The target was the rheacalcin-2-like protein of Haliaeetus.

Target sequence: MMGLTRTLSLGLLGCLLLVPWLHGQEPAACAWGWVPFEDGCYGFFPRELSWRRAEAFCQRFGMGTHLASVHSVEEHRAIISLLSSSHSSEDSEEEEDWDDGIWIGLHRPLGSRHWQWSDSSEVNYGSWHRQPGPRRRACAALQDAADFMMWYSDTCADRKPFICKSSA

Starting minibinder: DVAEIIRALGAMGPELDRELDEERRQLRALASKLGSKKARRRIMKEYDDAATDAKTALMLIIFPFMKLKRALDAQ

Modelled complex:
Amino acid sequence: MMGLTRTLSLGLLGCLLLVPWLHGQEPAACAWGWVPFEDGCYGFFPRELSWRRAEAFCQRFGMGTHLASVHSVEEHRAIISLLSSSHSSEDSEEEEDWDDGIWIGLHRPLGSRHWQWSDSSEVNYGSWHRQPGPRRRACAALQDAADFMMWYSDTCADRKPFICKSSA
Amino acid sequence: DVAEIIRALGAMGPELDRELDEERRQLRALASKLGSKKARRRIMKEYDDAATDAKTALMLIIFPFMKLKRALDAQ
């Protein structure tokens, strides 16, 4: 009597009960090509730009979009996951490992001693490969050689791919 | 309905991706007939930049509708 119809009904009912929940949690606010994480949407752009031009590019989207800030290990891993899908291309024969950085929104403007996110959020997380000294203007990038787990400081004029973050 | 427009524009994304990937494969195969590795690399980079620009244009079109929807939902 506990036939296939009863089993299928219970499975279908379970899926239907979860679908509205998933849709309610689904980041419908993320445009195509952007990946959701918590309250943010993240886009990777392989176009190589200076830090300032990359920041201006992100701002073209509006909606509070800037180069990505990072505030937790979980957010950092979400960004790495986005980059892993982009970076696993089989065209890497021409890449040079020492040039493969990706801009994030952390910078130290001229005349400042402090690192700042371009989105003005609190600097409350870091993953420096080597703690940068108190030098002049600098910008931060994710380090390819460390599978993007570590940050390094670099000249803001250097051209790199970048990650934008849109607030929800 | 703004939500339907956003959904329709977003649905163009995967189709654009598939077409750009297919044309890339064809271009790569034809470019392999060139004797110069430098020439092959430049052609593929020019294509990849153009493909990125096309996808970016679609994103830039979508964002104003998302901004409008957000503003309407806040009323």

None of these binders was made or tested; structures and binding effects alike were computed.

## Candidate 1: position 47

We begin with phenylalanine in place of the binder's Tyr47, a second-helix residue with no lasting target contact. The variant was predicted to bind about as well. Phe47 made no steady contact either, though the pose shifted and binder Asp17 left target Trp32. The starting design remained our template, the base for further changes.

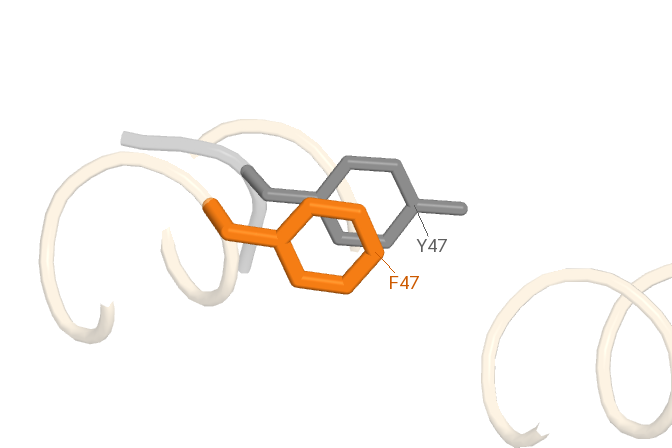
Phenylalanine in place of Tyr47, with the old side chain gray, the new one orange, and target residues, otherwise blue, too distant to draw. Only one of the repeated predictions is pictured each time, with dashes for its possible hydrogen bonds; the text follows the consensus of the predictions, so the two can differ.

## Candidate 2: positions 28, 55, 58, 70

Next came lysine in place of Arg28, phenylalanine of Lys55, lysine of Leu58 and histidine of Arg70. On the target, Arg28 had grazed Glu93, Lys55 and Leu58 had lain against Trp32, and Arg70 had touched Met63 and Ala168 while hydrogen-bonding to Ser167's backbone. Swapped into the template, these changes severely impaired predicted binding. No reliable pose emerged to apportion blame.

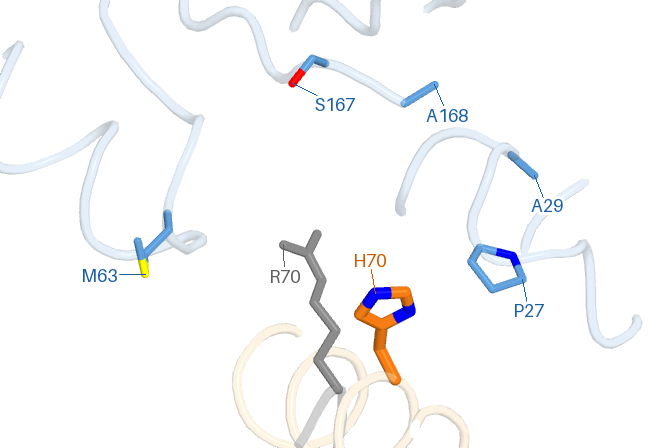
Histidine in place of Arg70, near target Met63, Ser167 and Ala168.

## Candidate 3: position 70

Now take glutamate in place of Arg70, the binder's link to target Met63, Ser167 and Ala168. The outcome was a predicted loss of binding. Glu70 held nothing steadily, and binder Phe63 and Met66 also lost target Met63. Glutamate is shorter and cannot donate arginine's hydrogen bond, which probably mattered.

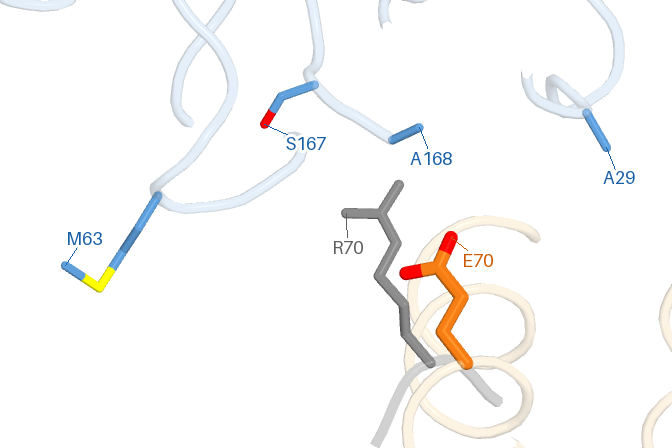
Glutamate in place of Arg70, near target Met63 and Ser167.

## Candidate 4: positions 17, 58, 60

This candidate had asparagine in place of Asp17, tyrosine of Leu58 and valine of Leu60. The first two had touched target Trp32, the third target Arg60 and Phe61. The variant was predicted to bind far worse, with no trustworthy pose. Altered packing at either patch could have been responsible.

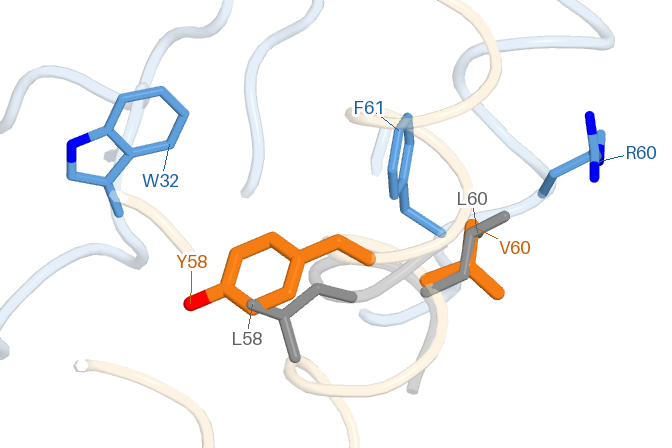
Valine in place of Leu60 and tyrosine of Leu58, with target Trp32, Arg60 and Phe61.

## Candidate 5: positions 13, 17, 56, 59

Here we had methionine in place of Gly13, phenylalanine of Asp17, tyrosine of Thr56 and aspartate of Met59. Gly13 had brushed target Trp32, Asp17 had rested on it, and Thr56 had met target Phe57. Met59 had nestled among target Trp32, Gly33, Trp34, Phe45 and Phe61. Together, the changes sharply impaired predicted binding and left no dependable pose. Burying a charge in that aromatic pocket was a plausible, untested cause.

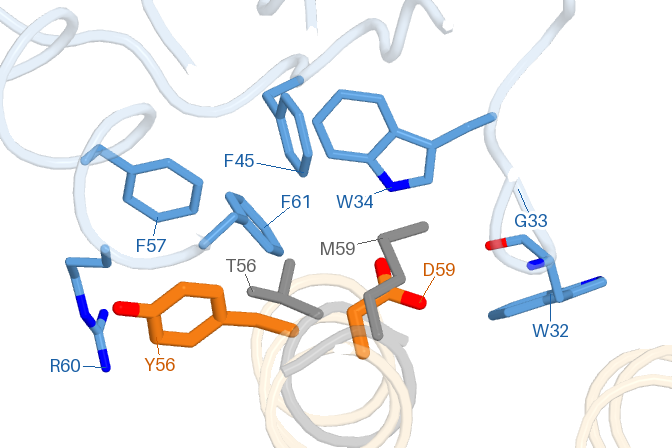
Aspartate in place of Met59 and tyrosine of Thr56, overlaid on the earlier pose near target Trp34, Phe45, Phe57 and Phe61.

## Candidate 6: positions 13, 17, 63

Consider leucine in place of Gly13, isoleucine of Asp17 and leucine of Phe63. The first two had bordered target Trp32, while Phe63 had contacted target Ala31, Trp34, Phe61 and Met63. The result was a loss of modelled binding. In a shifted pose, Leu13 touched Trp32, Leu63 touched Trp32 and Phe61, and Ile17 lost contact. Binder Lys55 and Leu58 left Trp32, suggesting that the new packing displaced the old.

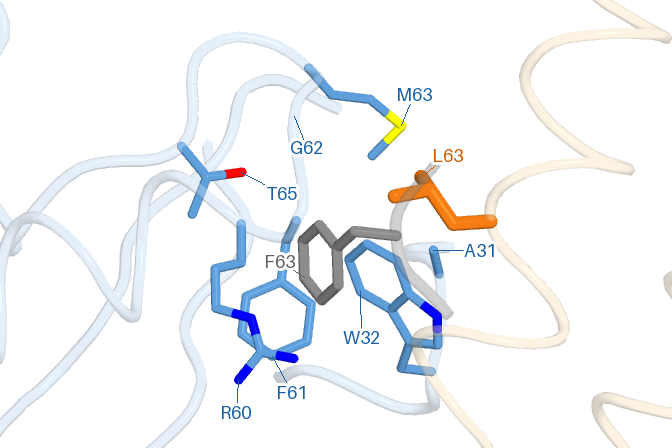
Leucine in place of Phe63, near target Ala31, Trp32 and Phe61.

## Candidate 7: position 41

Then came methionine in place of Arg41, which had no persistent target partner. This variant was expected to bind about as well. Met41 found no partner either, presumably lying outside the interface, and the template stood.

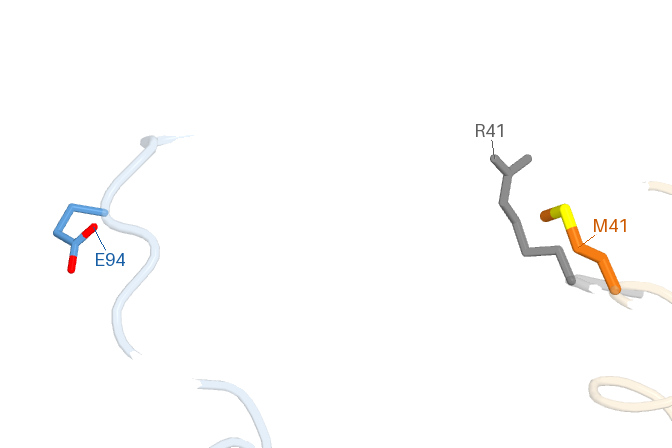
Methionine in place of Arg41, near target Glu94.

## Candidate 8: positions 41, 55, 70

This one put tryptophan in place of the unengaged Arg41, arginine in place of Lys55, beside target Trp32, and leucine in place of Arg70, beside target Met63, Ser167 and Ala168. The changes greatly impaired predicted binding. Trp41 reached target Glu94 and Arg55 kept Trp32, but Leu70 only skimmed Met63. Losing Arg70's hydrogen bond may have contributed.

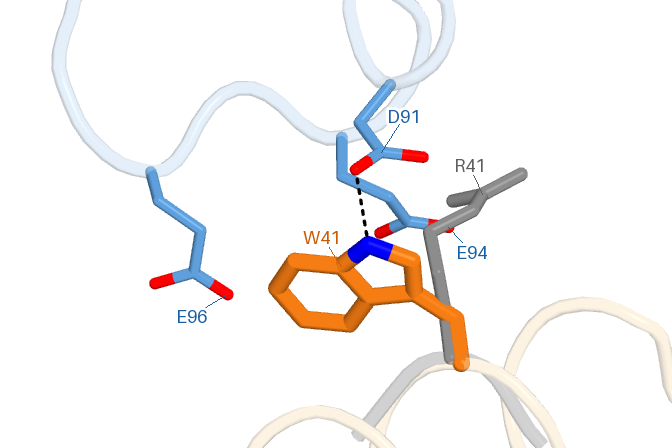
Tryptophan in place of Arg41 near target Asp91, Glu94 and Glu96, with the old binder overlaid on the new pose.

## Candidate 9: position 55

Now look at phenylalanine alone in place of Lys55, which had lain against target Trp32. The outcome was a large predicted loss of binding, without a credible pose. Lysine's flexible chain can lie along an indole ring, where a rigid phenyl group perhaps could not fit. This change alone could account for candidate 2.

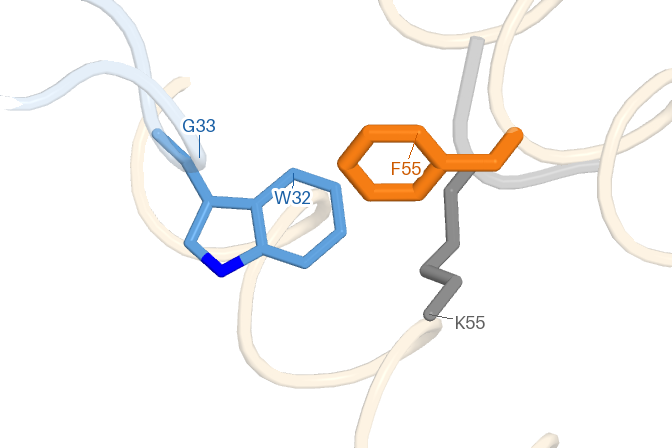
Phenylalanine in place of Lys55, overlaid on the earlier pose beside target Trp32 and Gly33.

## Candidate 10: position 70

We returned to the contact with target Met63, Ser167 and Ala168, with isoleucine in place of Arg70. The variant was predicted to bind worse. Ile70 scarcely reached Met63 and Ala168. Like glutamate and leucine, it lacked arginine's length and hydrogen-bond donors, a likely shared explanation.

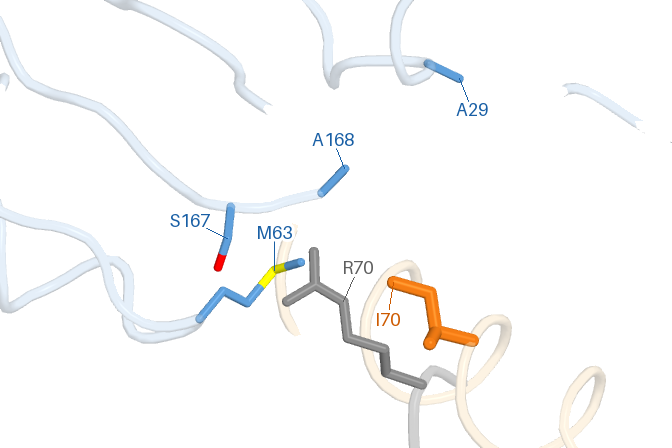
Isoleucine in place of Arg70, near target Met63, Ser167 and Ala168.

## Candidate 11: position 10

Next was asparagine in place of Gly10, a first-helix residue that had just brushed target Trp32. Introduced into the template, the change boosted predicted binding. Asn10 rested against Trp32 and hydrogen-bonded to its backbone, apparently filling a gap with a small, well-placed amide. This became the template.

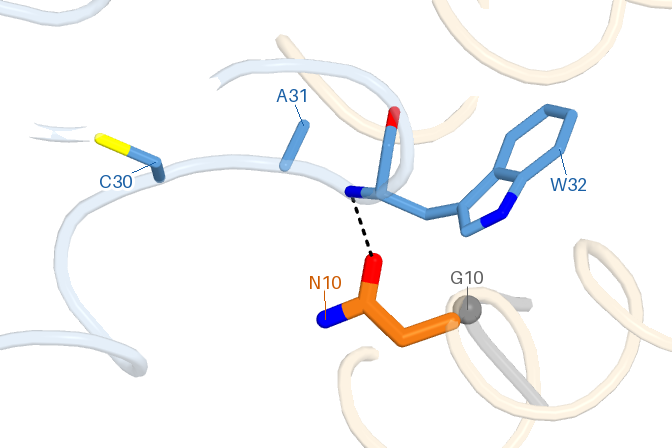
Asparagine in place of Gly10, beside target Cys30, Ala31 and Trp32.

## Candidate 12: positions 21, 30, 57

This candidate carried glutamate in place of Asp21, alanine of Leu30 and glutamate of Ala57, none previously in steady target contact. The outcome was a gain in predicted binding. Glu21 and Ala30 stayed unengaged, but Glu57 formed a salt bridge with target Arg60, and binder Lys67 hydrogen-bonded to the backbone of target Phe61 and Met63. The charge pairing plausibly helped, though it was never isolated. All three changes were carried forward.

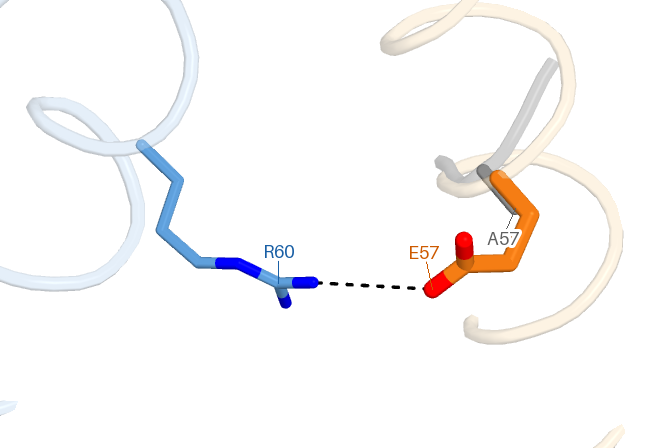
Glutamate in place of Ala57 near target Arg60, with the old binder overlaid on the new pose.

## Candidate 13: position 37

Then we had arginine in place of Lys37, which in this template formed a salt bridge with target Glu96. The variant was predicted to bind about as well. Arg37 merely grazed target Glu93, so the bridge seemed dispensable. The template was unchanged.

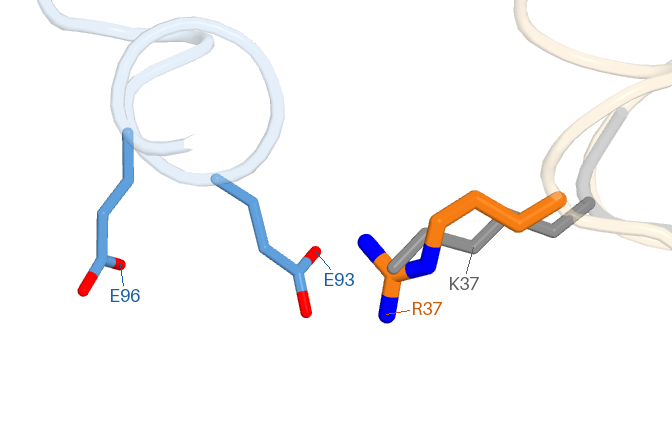
Arginine in place of Lys37, near target Glu93 and Glu96.

## Candidate 14: positions 26, 37, 64, 66

Here came methionine in place of Gln26, arginine of Lys37, serine of Pro64 and tyrosine of Met66. Gln26 and Pro64 had lacked steady partners, Lys37 had paired with target Glu96, and Met66 had touched target Cys30 and Ala31. Together, the changes boosted modelled binding.

Tyr66 kept those contacts, added target Met63, and hydrogen-bonded to the backbone of target Ala28 and Cys30, although binder Lys67 lost its hydrogen bonds. Met26 and Ser64 stayed unengaged, and Arg37 only brushed target Glu94. Tyrosine probably suited the loop's exposed backbone, but removing a proline may also have steadied the helix. This became the template.

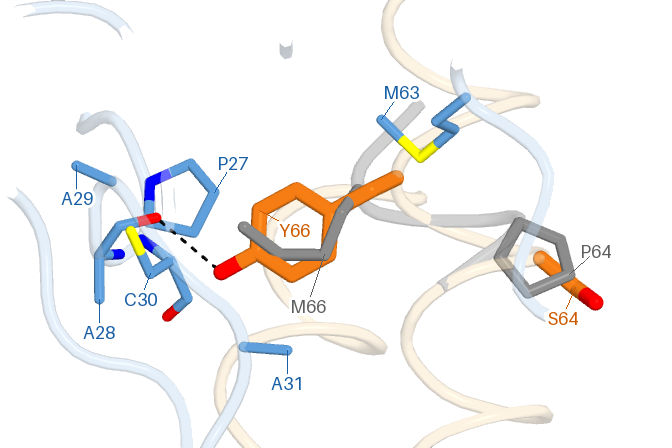
Tyrosine in place of Met66 and serine of Pro64, near target Ala28, Cys30, Ala31 and Met63.

## Candidate 15: position 10

Consider phenylalanine in place of Asn10, which had hydrogen-bonded to target Trp32's backbone. The outcome was a steep loss of predicted binding. Phe10 touched target Ala31 and Trp32 without that bond, while binder Arg7 left target Pro27 and binder Pro14 left Trp32. The ring probably crowded a site that accommodated glycine and asparagine.

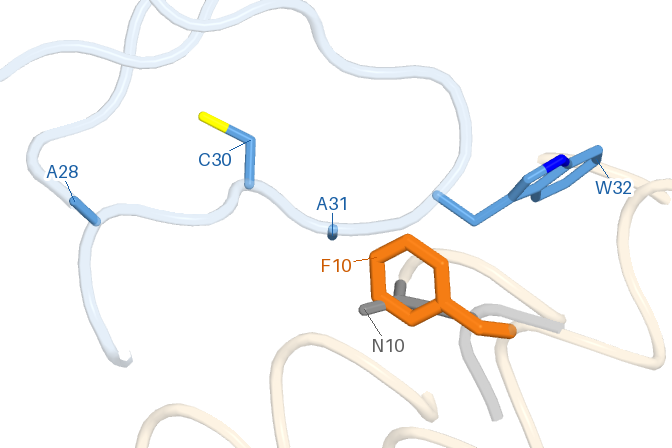
Phenylalanine in place of Asn10, beside target Ala31 and Trp32.

## Candidate 16: positions 1, 17, 60, 63

This candidate had histidine in place of Asp1, isoleucine of Asp17, tyrosine of Leu60 and arginine of Phe63. On the target, Asp1 had held nothing, Asp17 had touched Trp32, Leu60 had met Arg60 and Phe61, and Phe63 had spanned Ala31, Trp34, Phe61, Met63 and Ser166. The variant was predicted to bind far worse.

His1 stayed free, Ile17 and Tyr60 kept the old partners, and Arg63 hydrogen-bonded to target Thr65 and Ser166. However, binder Asp49 lost its salt bridge to target Arg47, and binder Met59 left Phe61. A charge in the hydrophobic patch may have cost more than its hydrogen bonds repaid.

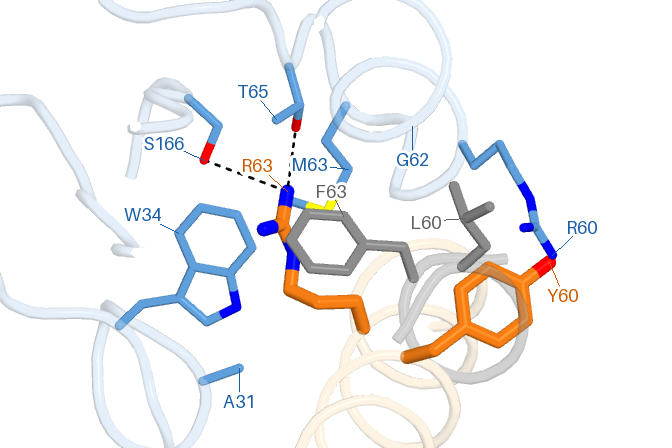
Arginine in place of Phe63 and tyrosine of Leu60, near target Trp34, Arg60, Thr65 and Ser166.

## What the target wanted

The best design was candidate 14, which included the changes from candidates 11 and 12 and was predicted to bind far better than the start.

Final sequence: DVAEIIRALNAMGPELDRELEEERRMLRAAASKLGSRKARRRIMKEYDDAATDAKTELMLIIFSFYKLKRALDAQ

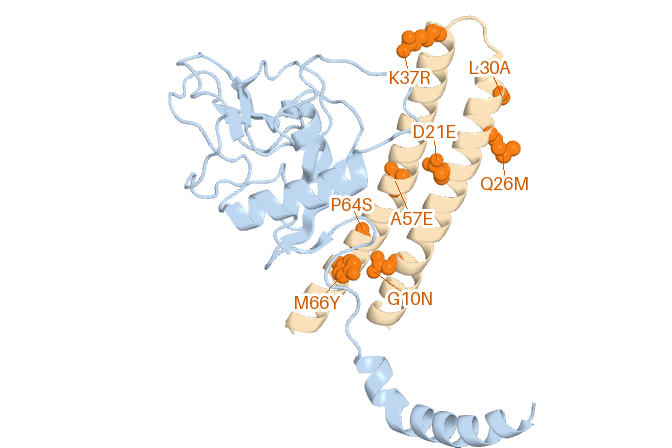
The final complex, with the target pale blue, the binder pale orange and side chains differing from the start as orange spheres.

The predictions favored a hydrophobic center, with binder Met59, Leu60 and Phe63 covering the aromatic patch around target Trp34 and Phe61. Target Trp32 was enclosed by binder Asn10, Pro14, Asp17, Lys55, Leu58 and Met59, with a small amide preferred at 10 and lysine at 55.

Around that center, the favored designs offered polar partners: binder Asn10 and Tyr66 for the target's loop backbone, Asp49 and Asp53 for target Arg47, and Glu57 for target Arg60. Arginine beat the replacements tried at binder position 70, although it showed no steady contact in the final model.

The predictions argued against phenylalanine at binder positions 10 and 55 and, less certainly because other changes came along, against charge at 59 or 63.